Designing a nanobody against YgiN

Target, the quinol monooxygenase YgiN from Actinomycetes: MHVLAEVRIGDLEQFLDVFADEGLGVRKGHGCRGTQVFTPADEDGRVVVLLDFPDHAAFEAFRTDPDAPPVMRRGGAQGPPTFTVLERVGVFPH

Starting nanobody: QVQLQESGGGLEQPGGSLRLSCATSGVTLSDYLMGWYRQAPGKQRELVATFWSVDVPFYADFVEGRFTISRDNAKNTVYLQMNGLRPEDTAVYYCHAKDDSLRSLVPPEYWGQGTQVTVSS

In silico complex, binder last:
């Protein structure tokens, strides 16, 4: 199950340091299987994260975890992420 | 049809308290992430407090434990309790709602008209 997260941040290096350490602990504790982090090509104050969770229940437990906001704040988050649940509607190998 | 109306602003002394209210209509509060933003003259609008999820609050660093966001679902109302007010808290405070259906890449957002908070220096 894939989820797209978007969040405003103050500093990319600070975000990535926390994301890779404390943030990993929170995500892994809820069964997150992997992540990819992007920035918009022309913007440094926003990150887009693609998250991989085993199911809706694991993601909901992560989204409602009261331990996540303090970690995000230490990573320079300027507000909560916006989450969008993605469904695969096609695969086009070529 | 989503409508947000702020109230409770006014003039206060440093160290004083105010309670802002946001009356909502056209929403079910559990379907939206509710929050408070502020804009001081000459500055960008900035987050004050919001819900991370239905029951988990998130506060900006400058709040420093002085403000509390809460809600009353029976009254369709969100509150911001502001204690220990400082002159730098002077701003227009806006209620904000963001669709939390998790179904849109660009979730709809809604804003109130704002309520003025002024803290004397």

The site spans a helical stretch of the target around R63, P69 and R73, a loop carrying P80 and P81, and the strand from T82 to V85. The starting binder lays CDR2 against the helical stretch and loop, and runs CDR3 along the strand.

Every structure here, and every verdict on whether binding rises, falls or holds, comes from computation rather than measurement. Numbering is sequential along each chain, not an antibody scheme. Target residues are labelled as such; all others are the binder's. Each variant is built on the incumbent, the best design so far, and compared with it.

1. Problem: Determine whether the F51Y/V56Y/D100G/S104G variant is predicted to retain, exceed or fall short of the starting design's binding. Solution: It falls short. In the incumbent, V56 rests on target P66 and P69, and D100 forms a salt bridge with target R63. Glycine cannot supply that charge, and two new glycines may loosen CDR3. The variant has no reliable pose, so the cause is uncertain.

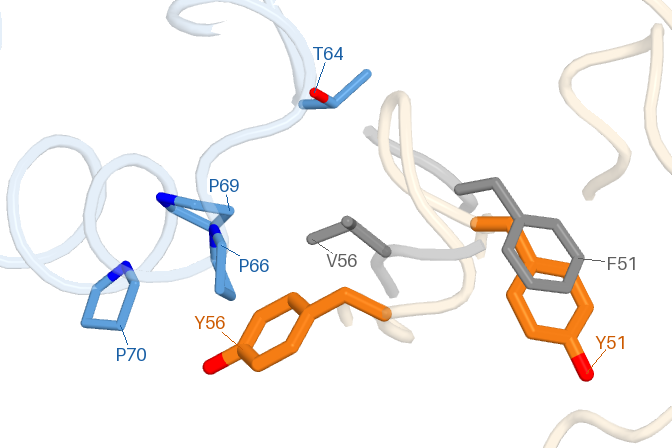
V56Y and F51Y near target P66 and P69, with old side chains gray, new ones orange and target residues blue. Dashes in these pictures mark polar contacts in a single prediction; the text goes by what most predictions agree on, which may be fewer bonds.

2. Problem: Predicted gain, loss or no change from T50W/S53F/F58E/L105Y? Solution: Loss. E58 forms a salt bridge with target R73 but gives up the aromatic ring that lay against it, and the Y59 backbone loses its hydrogen bond to that arginine. W50 keeps to target P80, F53 adds target R63, and Y105 trades target T84 for L4. The new contacts apparently do not repay what is lost.

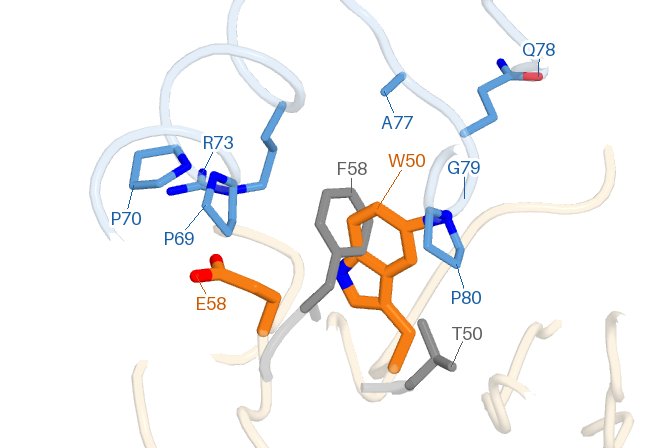
F58E and T50W near target P69, R73 and P80.

3. Problem: What happens to predicted binding if we go with K98Q/S104K? Solution: It improves, and this variant becomes the incumbent. In CDR3, Q98 packs against target T82, where lysine made a hydrogen bond. K104 keeps serine's backbone hydrogen bond to target T84, and E109 gains a salt bridge with target R8. Removing a positive charge near that arginine may help, but neither substitution is tested alone.

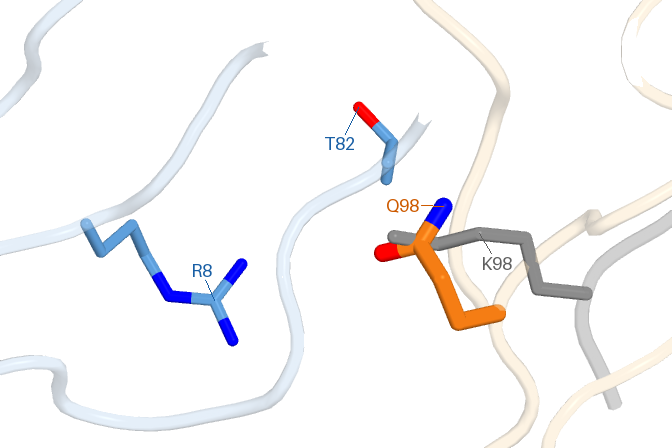
K98Q beside target R8 and T82.

4. Problem: In the computational model, does P107A tighten or loosen the complex? Solution: It loosens it greatly. Alanine touches target T82 just as proline does, and S53 even gains a hydrogen bond to the backbone of target R63, so the contacts do not explain the loss. Proline restricts the backbone and may help hold CDR3 in shape in this incumbent.

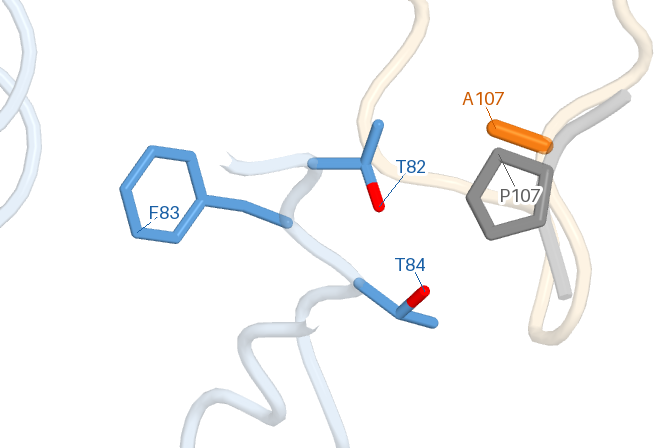
P107A beside target T82, F83 and T84.

5. Problem: After F51W/L102F/K104S/P107T, is the binder expected to bind more or less avidly? Solution: Much less avidly, it seems. The incumbent's L102 nestles against target R63, F83 and V85 and pairs backbone to backbone with the valine. A rigid phenyl ring may fit that space poorly, but with four substitutions and no dependable pose, this is only a suggestion.

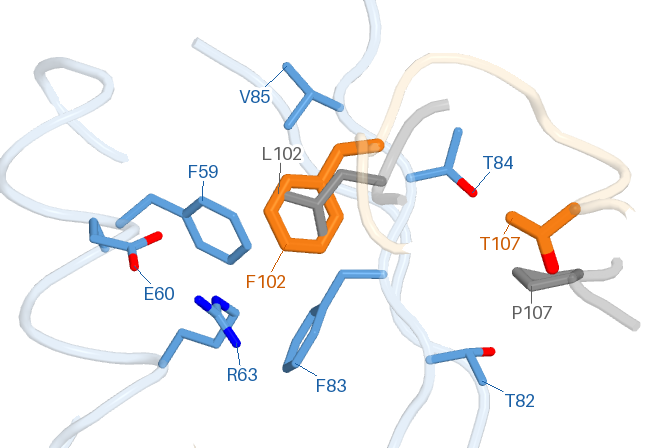
L102F and P107T near target R63, T82, F83 and V85.

6. Problem: Might the W52Y/F58Y/L102A/P107Y variant be expected to bind more poorly? Solution: Yes, far poorer binding is expected. In the incumbent, the broad indole of W52 covers target P69, M72 and G79 to P81. Tyrosine offers less surface there, while alanine removes most of the hydrophobic side chain at 102. No convincing complex emerges to separate these effects.

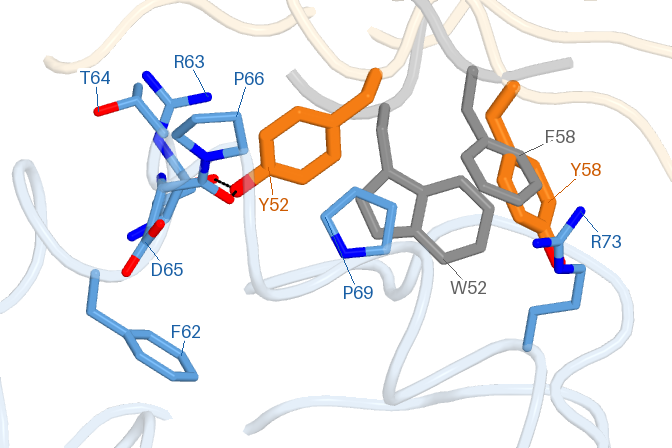
W52Y and F58Y near target R63, P66, P69 and R73.

7. Problem: Determine whether D100E/L102I/P107D/E109D is predicted to retain, exceed or fall short of the incumbent's binding. Solution: It falls far short, and its pose is unresolved. Three substitutions look conservative, yet they alter the reach of the acids paired with target R63 and R8 and move the branch point at 102. The fourth puts a charge where proline meets target T82. Keeping a residue's chemical class need not preserve its fit.

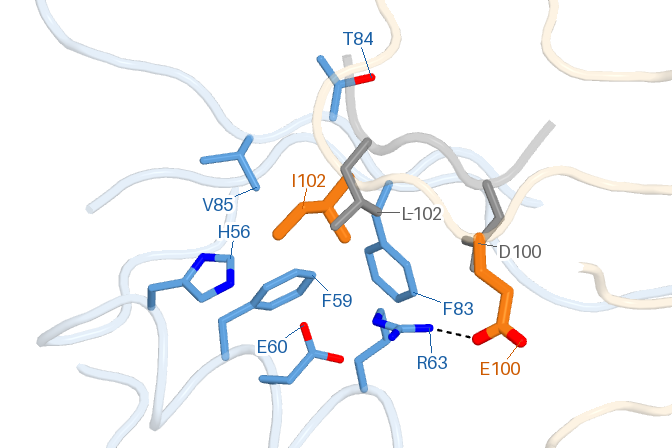
L102I and D100E near target R63, F83 and V85.

8. Problem: Gain, loss or no change in modelled binding from S53A/F58Y/Y59F/R103T? Solution: Gain, and all four substitutions are carried forward. Y58 keeps the ring against target P69 and R73 and also reaches target P70. A53 stays on target T64, position 59 has no lasting contact before or after, and 103 only grazes target T84. Fuller coverage of the helix is a plausible reason, though the credit belongs to the set.

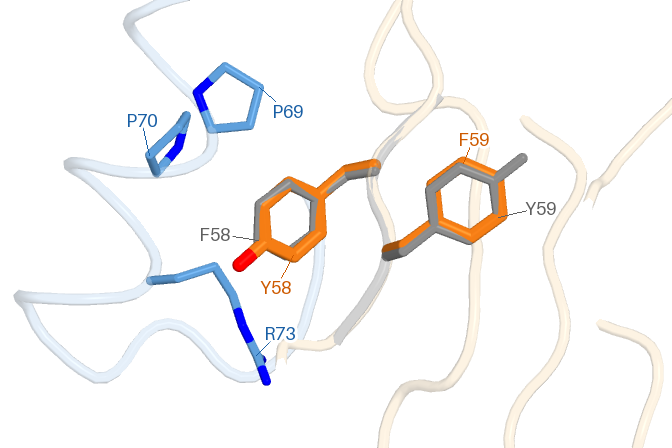
F58Y and Y59F near target P69, P70 and R73.

9. Problem: What does the model say happens to binding with W52L/E109L? Solution: Binding gets much weaker. L52 still meets target P69, M72 and P80 but loses target R73, G79 and P81. The binder shifts, and A53 leaves target T64. Position 109 has no persistent contact in either design, which points to the missing indole as the likelier cause.

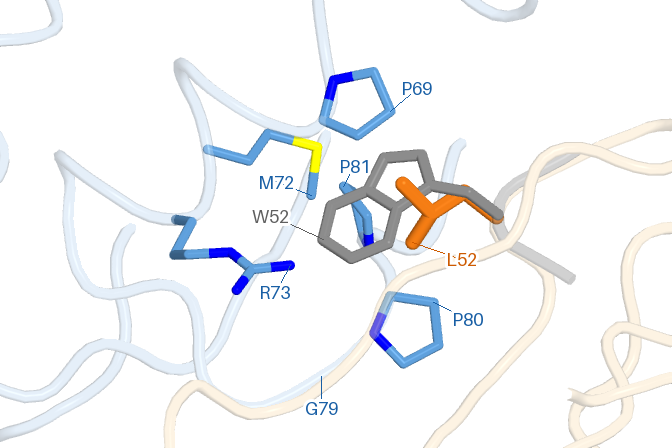
W52L among target P69, M72, R73 and P80.

10. Problem: In the computational model, does Y58L/D100V/L102R/K104P tighten or loosen the complex? Solution: It loosens it severely, leaving no trustworthy pose. Valine removes the acid that pairs with target R63, and R102 would bring a like charge beside that arginine. Proline lacks a backbone NH and may disturb the pairing with target T84, while L58 gives up the ring on the helix.

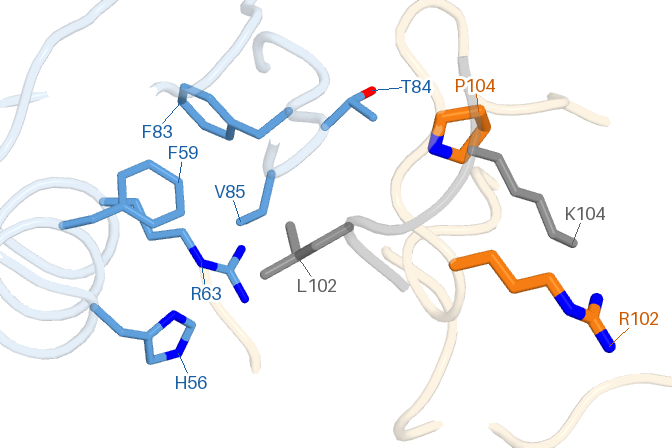
L102R and K104P near target R63, T84 and V85, with the variant laid onto the earlier design's pose.

11. Problem: After Y58F/Q98K/D100N/L102G, is the binder predicted to bind more or less avidly? Solution: Far less avidly. G102 keeps the backbone hydrogen bond to target V85 but loses all of leucine's packing. N100 bonds to the backbone of target F83 instead of pairing with target R63. F58 slips off target P69 and P70, and K98 hydrogen-bonds to target T82. Hydrogen bonds along the strand seem a poor replacement for the lost packing and charge.

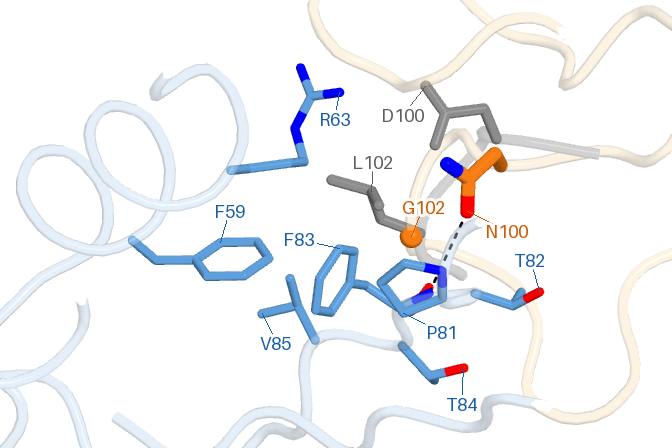
L102G and D100N near target R63, F83 and V85.

12. Problem: Might P107A, made on the present incumbent, be expected to weaken binding? Solution: No; it should bind better, and the substitution is kept. A107 still touches target T82, and Q98 now hydrogen-bonds to the backbone of target P80 and P81. Dropping the proline ring may let CDR3 settle against that loop. The same substitution was costly in variant 4, before S53A/F58Y/Y59F/R103T, so its effect appears to depend on the surrounding sequence.

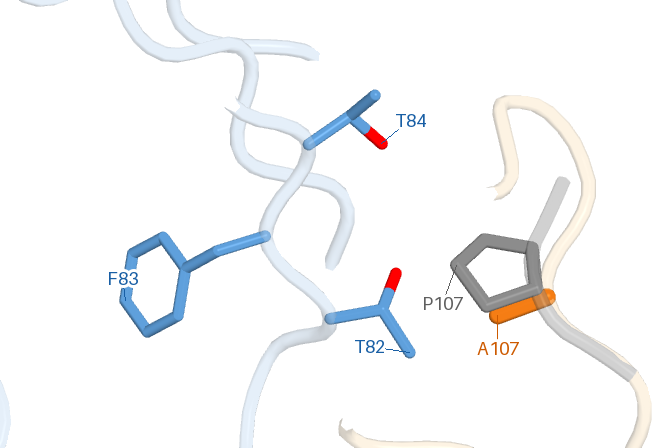
P107A next to target T82, F83 and T84.

13. Problem: Determine whether W52F/L105F is predicted to retain, exceed or fall short of the incumbent's binding. Solution: It falls well short. F52 keeps most of tryptophan's partners but no longer reaches target R73, which framework residue L47 also loses. F105 turns from target T84 to L4, as tyrosine did in variant 2. Either the smaller ring at 52 or the bulkier side chain at 105 could be responsible.

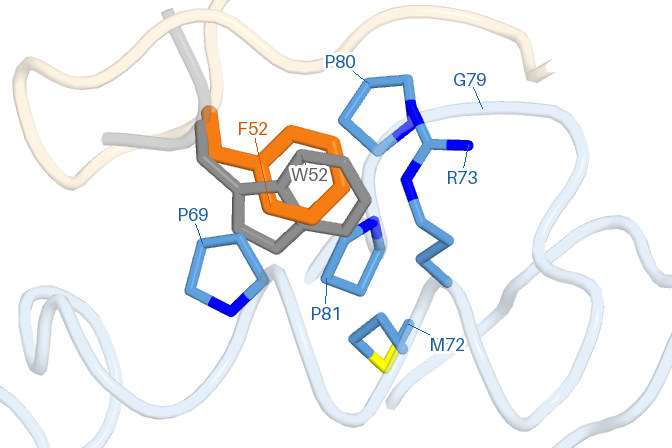
W52F among target P69, M72, R73 and P80.

14. Problem: Computed gain, loss or no change from L33M/W52V/Y58L/Q98E? Solution: A large loss, with no credible pose. Both CDR2 rings on the target's helix give way to smaller aliphatic groups. Glutamate, unlike Q98, cannot ordinarily donate hydrogen bonds to the carbonyls of target P80 and P81. Methionine also replaces the CDR1 leucine that rests on target P80. Any of these could contribute.

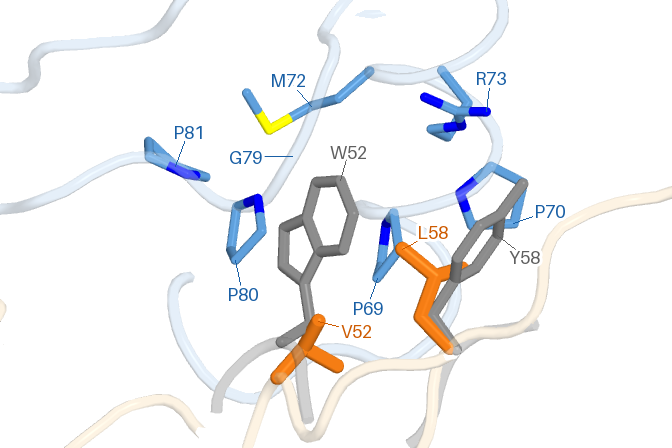
W52V and Y58L near target P69, M72, R73 and P80, with the variant superposed on the earlier design's pose.

15. Problem: What happens to predicted binding if we choose T50N/V56S/Y58W/T103N? Solution: It gets much weaker. In the incumbent, T50 leans on target P80 and V56 on target T64 and P66. More polar replacements may suit these largely nonpolar contacts poorly, and tryptophan may be too wide at 58. The model cannot place this variant with confidence, so these remain guesses.

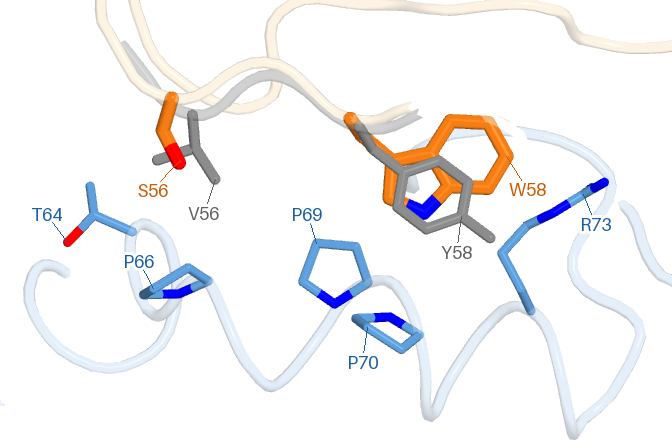
Y58W and V56S near target T64, P66, P69 and R73, with the variant overlaid on the earlier design's pose.

16. Problem: Does W52I/V56H/D100W/L102I tighten or loosen the modelled complex? Solution: It loosens it sharply, and no reliable pose is found. The variant gives up the indole spanning the target's helix and loop, swaps the acid at target R63 for a bulky neutral ring, and reshapes the packing at 56 and 102. Several contacts are probably disturbed at once.

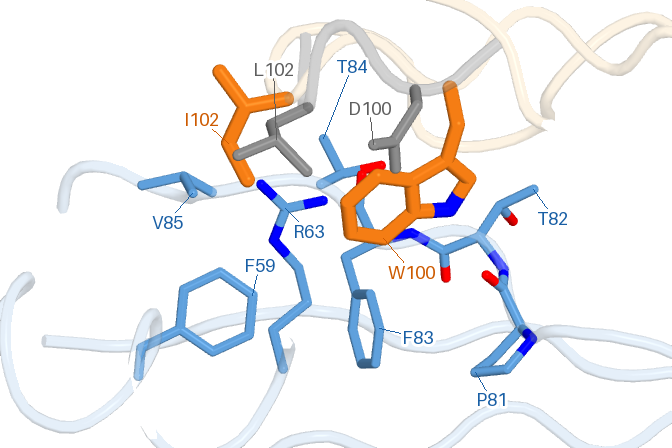
L102I and D100W near target R63, F83 and V85, with the variant laid onto the earlier design's pose.

17. Problem: After A53R/Y58F/L102F/L105I, should the binder bind more or less avidly in the model? Solution: Much less avidly, it seems. Arginine puts a long cation where alanine sits on target T64, close to target R63. Both leucines along the target's strand change shape, and 58 loses its hydroxyl. L102F also appears in variant 5, but neither variant isolates it or yields a dependable pose.

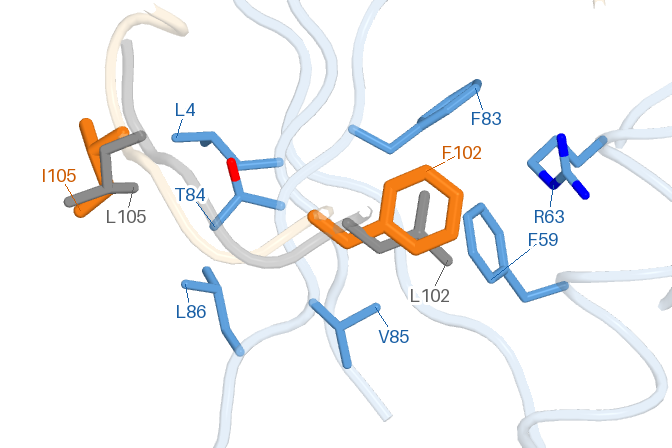
L102F and L105I near target R63, F83, T84 and V85.

18. Problem: Might T50P/F51I/D99N/D100E be expected to bind more poorly? Solution: Yes, much poorer binding is expected, and the pose is uncertain. F51 and D99 only brush the target, so any harm from replacing them may be indirect. Proline at 50 could distort the strand leading to W52, and the longer acid at 100 could misalign the salt bridge with target R63.

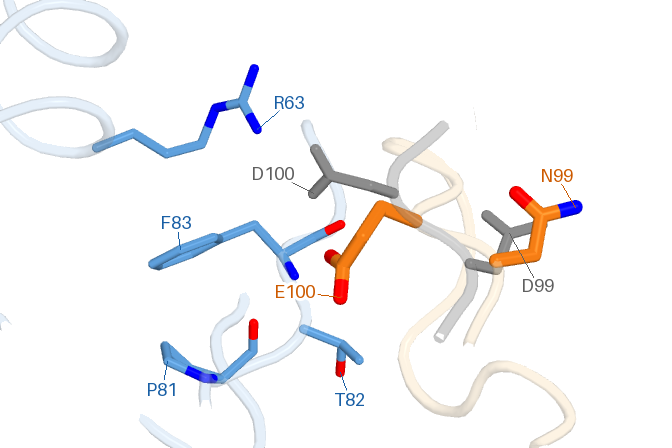
D100E and D99N near target R63 and T82, with the variant superposed on the earlier design's pose.

19. Problem: Determine whether A53Y/Y58Q is predicted to retain, exceed or fall short of the incumbent's binding. Solution: It falls far short. Y53 leaves target T64 for target R63, P81 and F83, hydrogen-bonding to the proline's backbone. Q58 hydrogen-bonds to target R73 but loses target P70. The binder shifts, pulling V56 off target T64 and P66, and L47 off target R73. The new contacts seem to come at the expense of the overall fit.

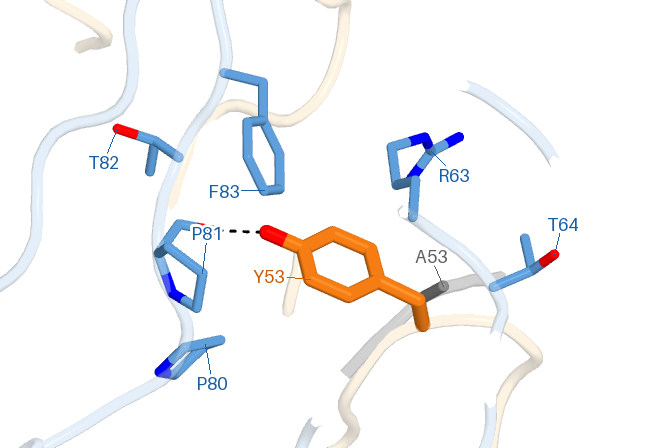
A53Y near target R63, T64, P81 and F83.

The best design is variant 12, which carries S53A/F58Y/Y59F/K98Q/R103T/S104K/P107A. It has a confidently modelled interface and is predicted to bind far better than the starting nanobody.

Final sequence: QVQLQESGGGLEQPGGSLRLSCATSGVTLSDYLMGWYRQAPGKQRELVATFWAVDVPYFADFVEGRFTISRDNAKNTVYLQMNGLRPEDTAVYYCHAQDDSLTKLVAPEYWGQGTQVTVSS

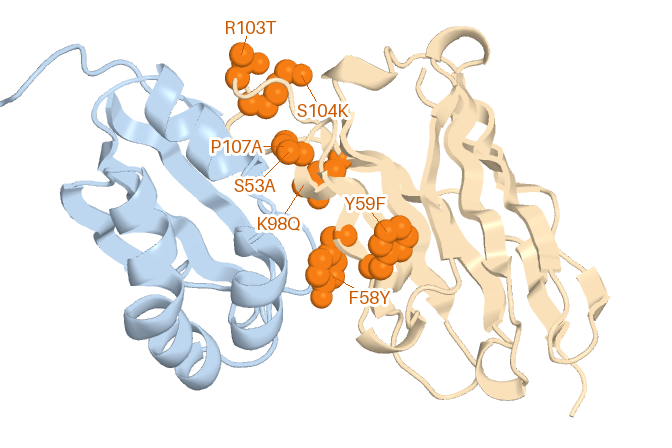
The final complex, with the target pale blue, the binder pale orange and side chains that differ from the start as orange spheres.

What does this target want from a binder? On its proline-rich helix and loop, the predictions favor aromatic surface from CDR2: W52 across target P69, M72, R73 and G79 to P81, and Y58 on target P69, P70 and R73. Around these, they favor modest side chains, with L33 and T50 on target P80, A53 on target T64, and V56 on target T64 and P66.

From CDR3, they favor D100 paired with target R63, L102 against target R63, F83 and V85, and L105 on target T84, with the backbones of 102 and 104 bonded to the strand. Q98 offers a neutral amide to the target's loop backbone, and E109 can pair with target R8. Alanine at 107 is favored only with the substitutions of variant 8 in place.

The predictions argue against shrinking W52, replacing D100 or L102, removing the ring at 58, and adding bulk at 53 or 105. Each of these was tried only alongside other substitutions, so the warnings rest on recurring patterns rather than isolated tests.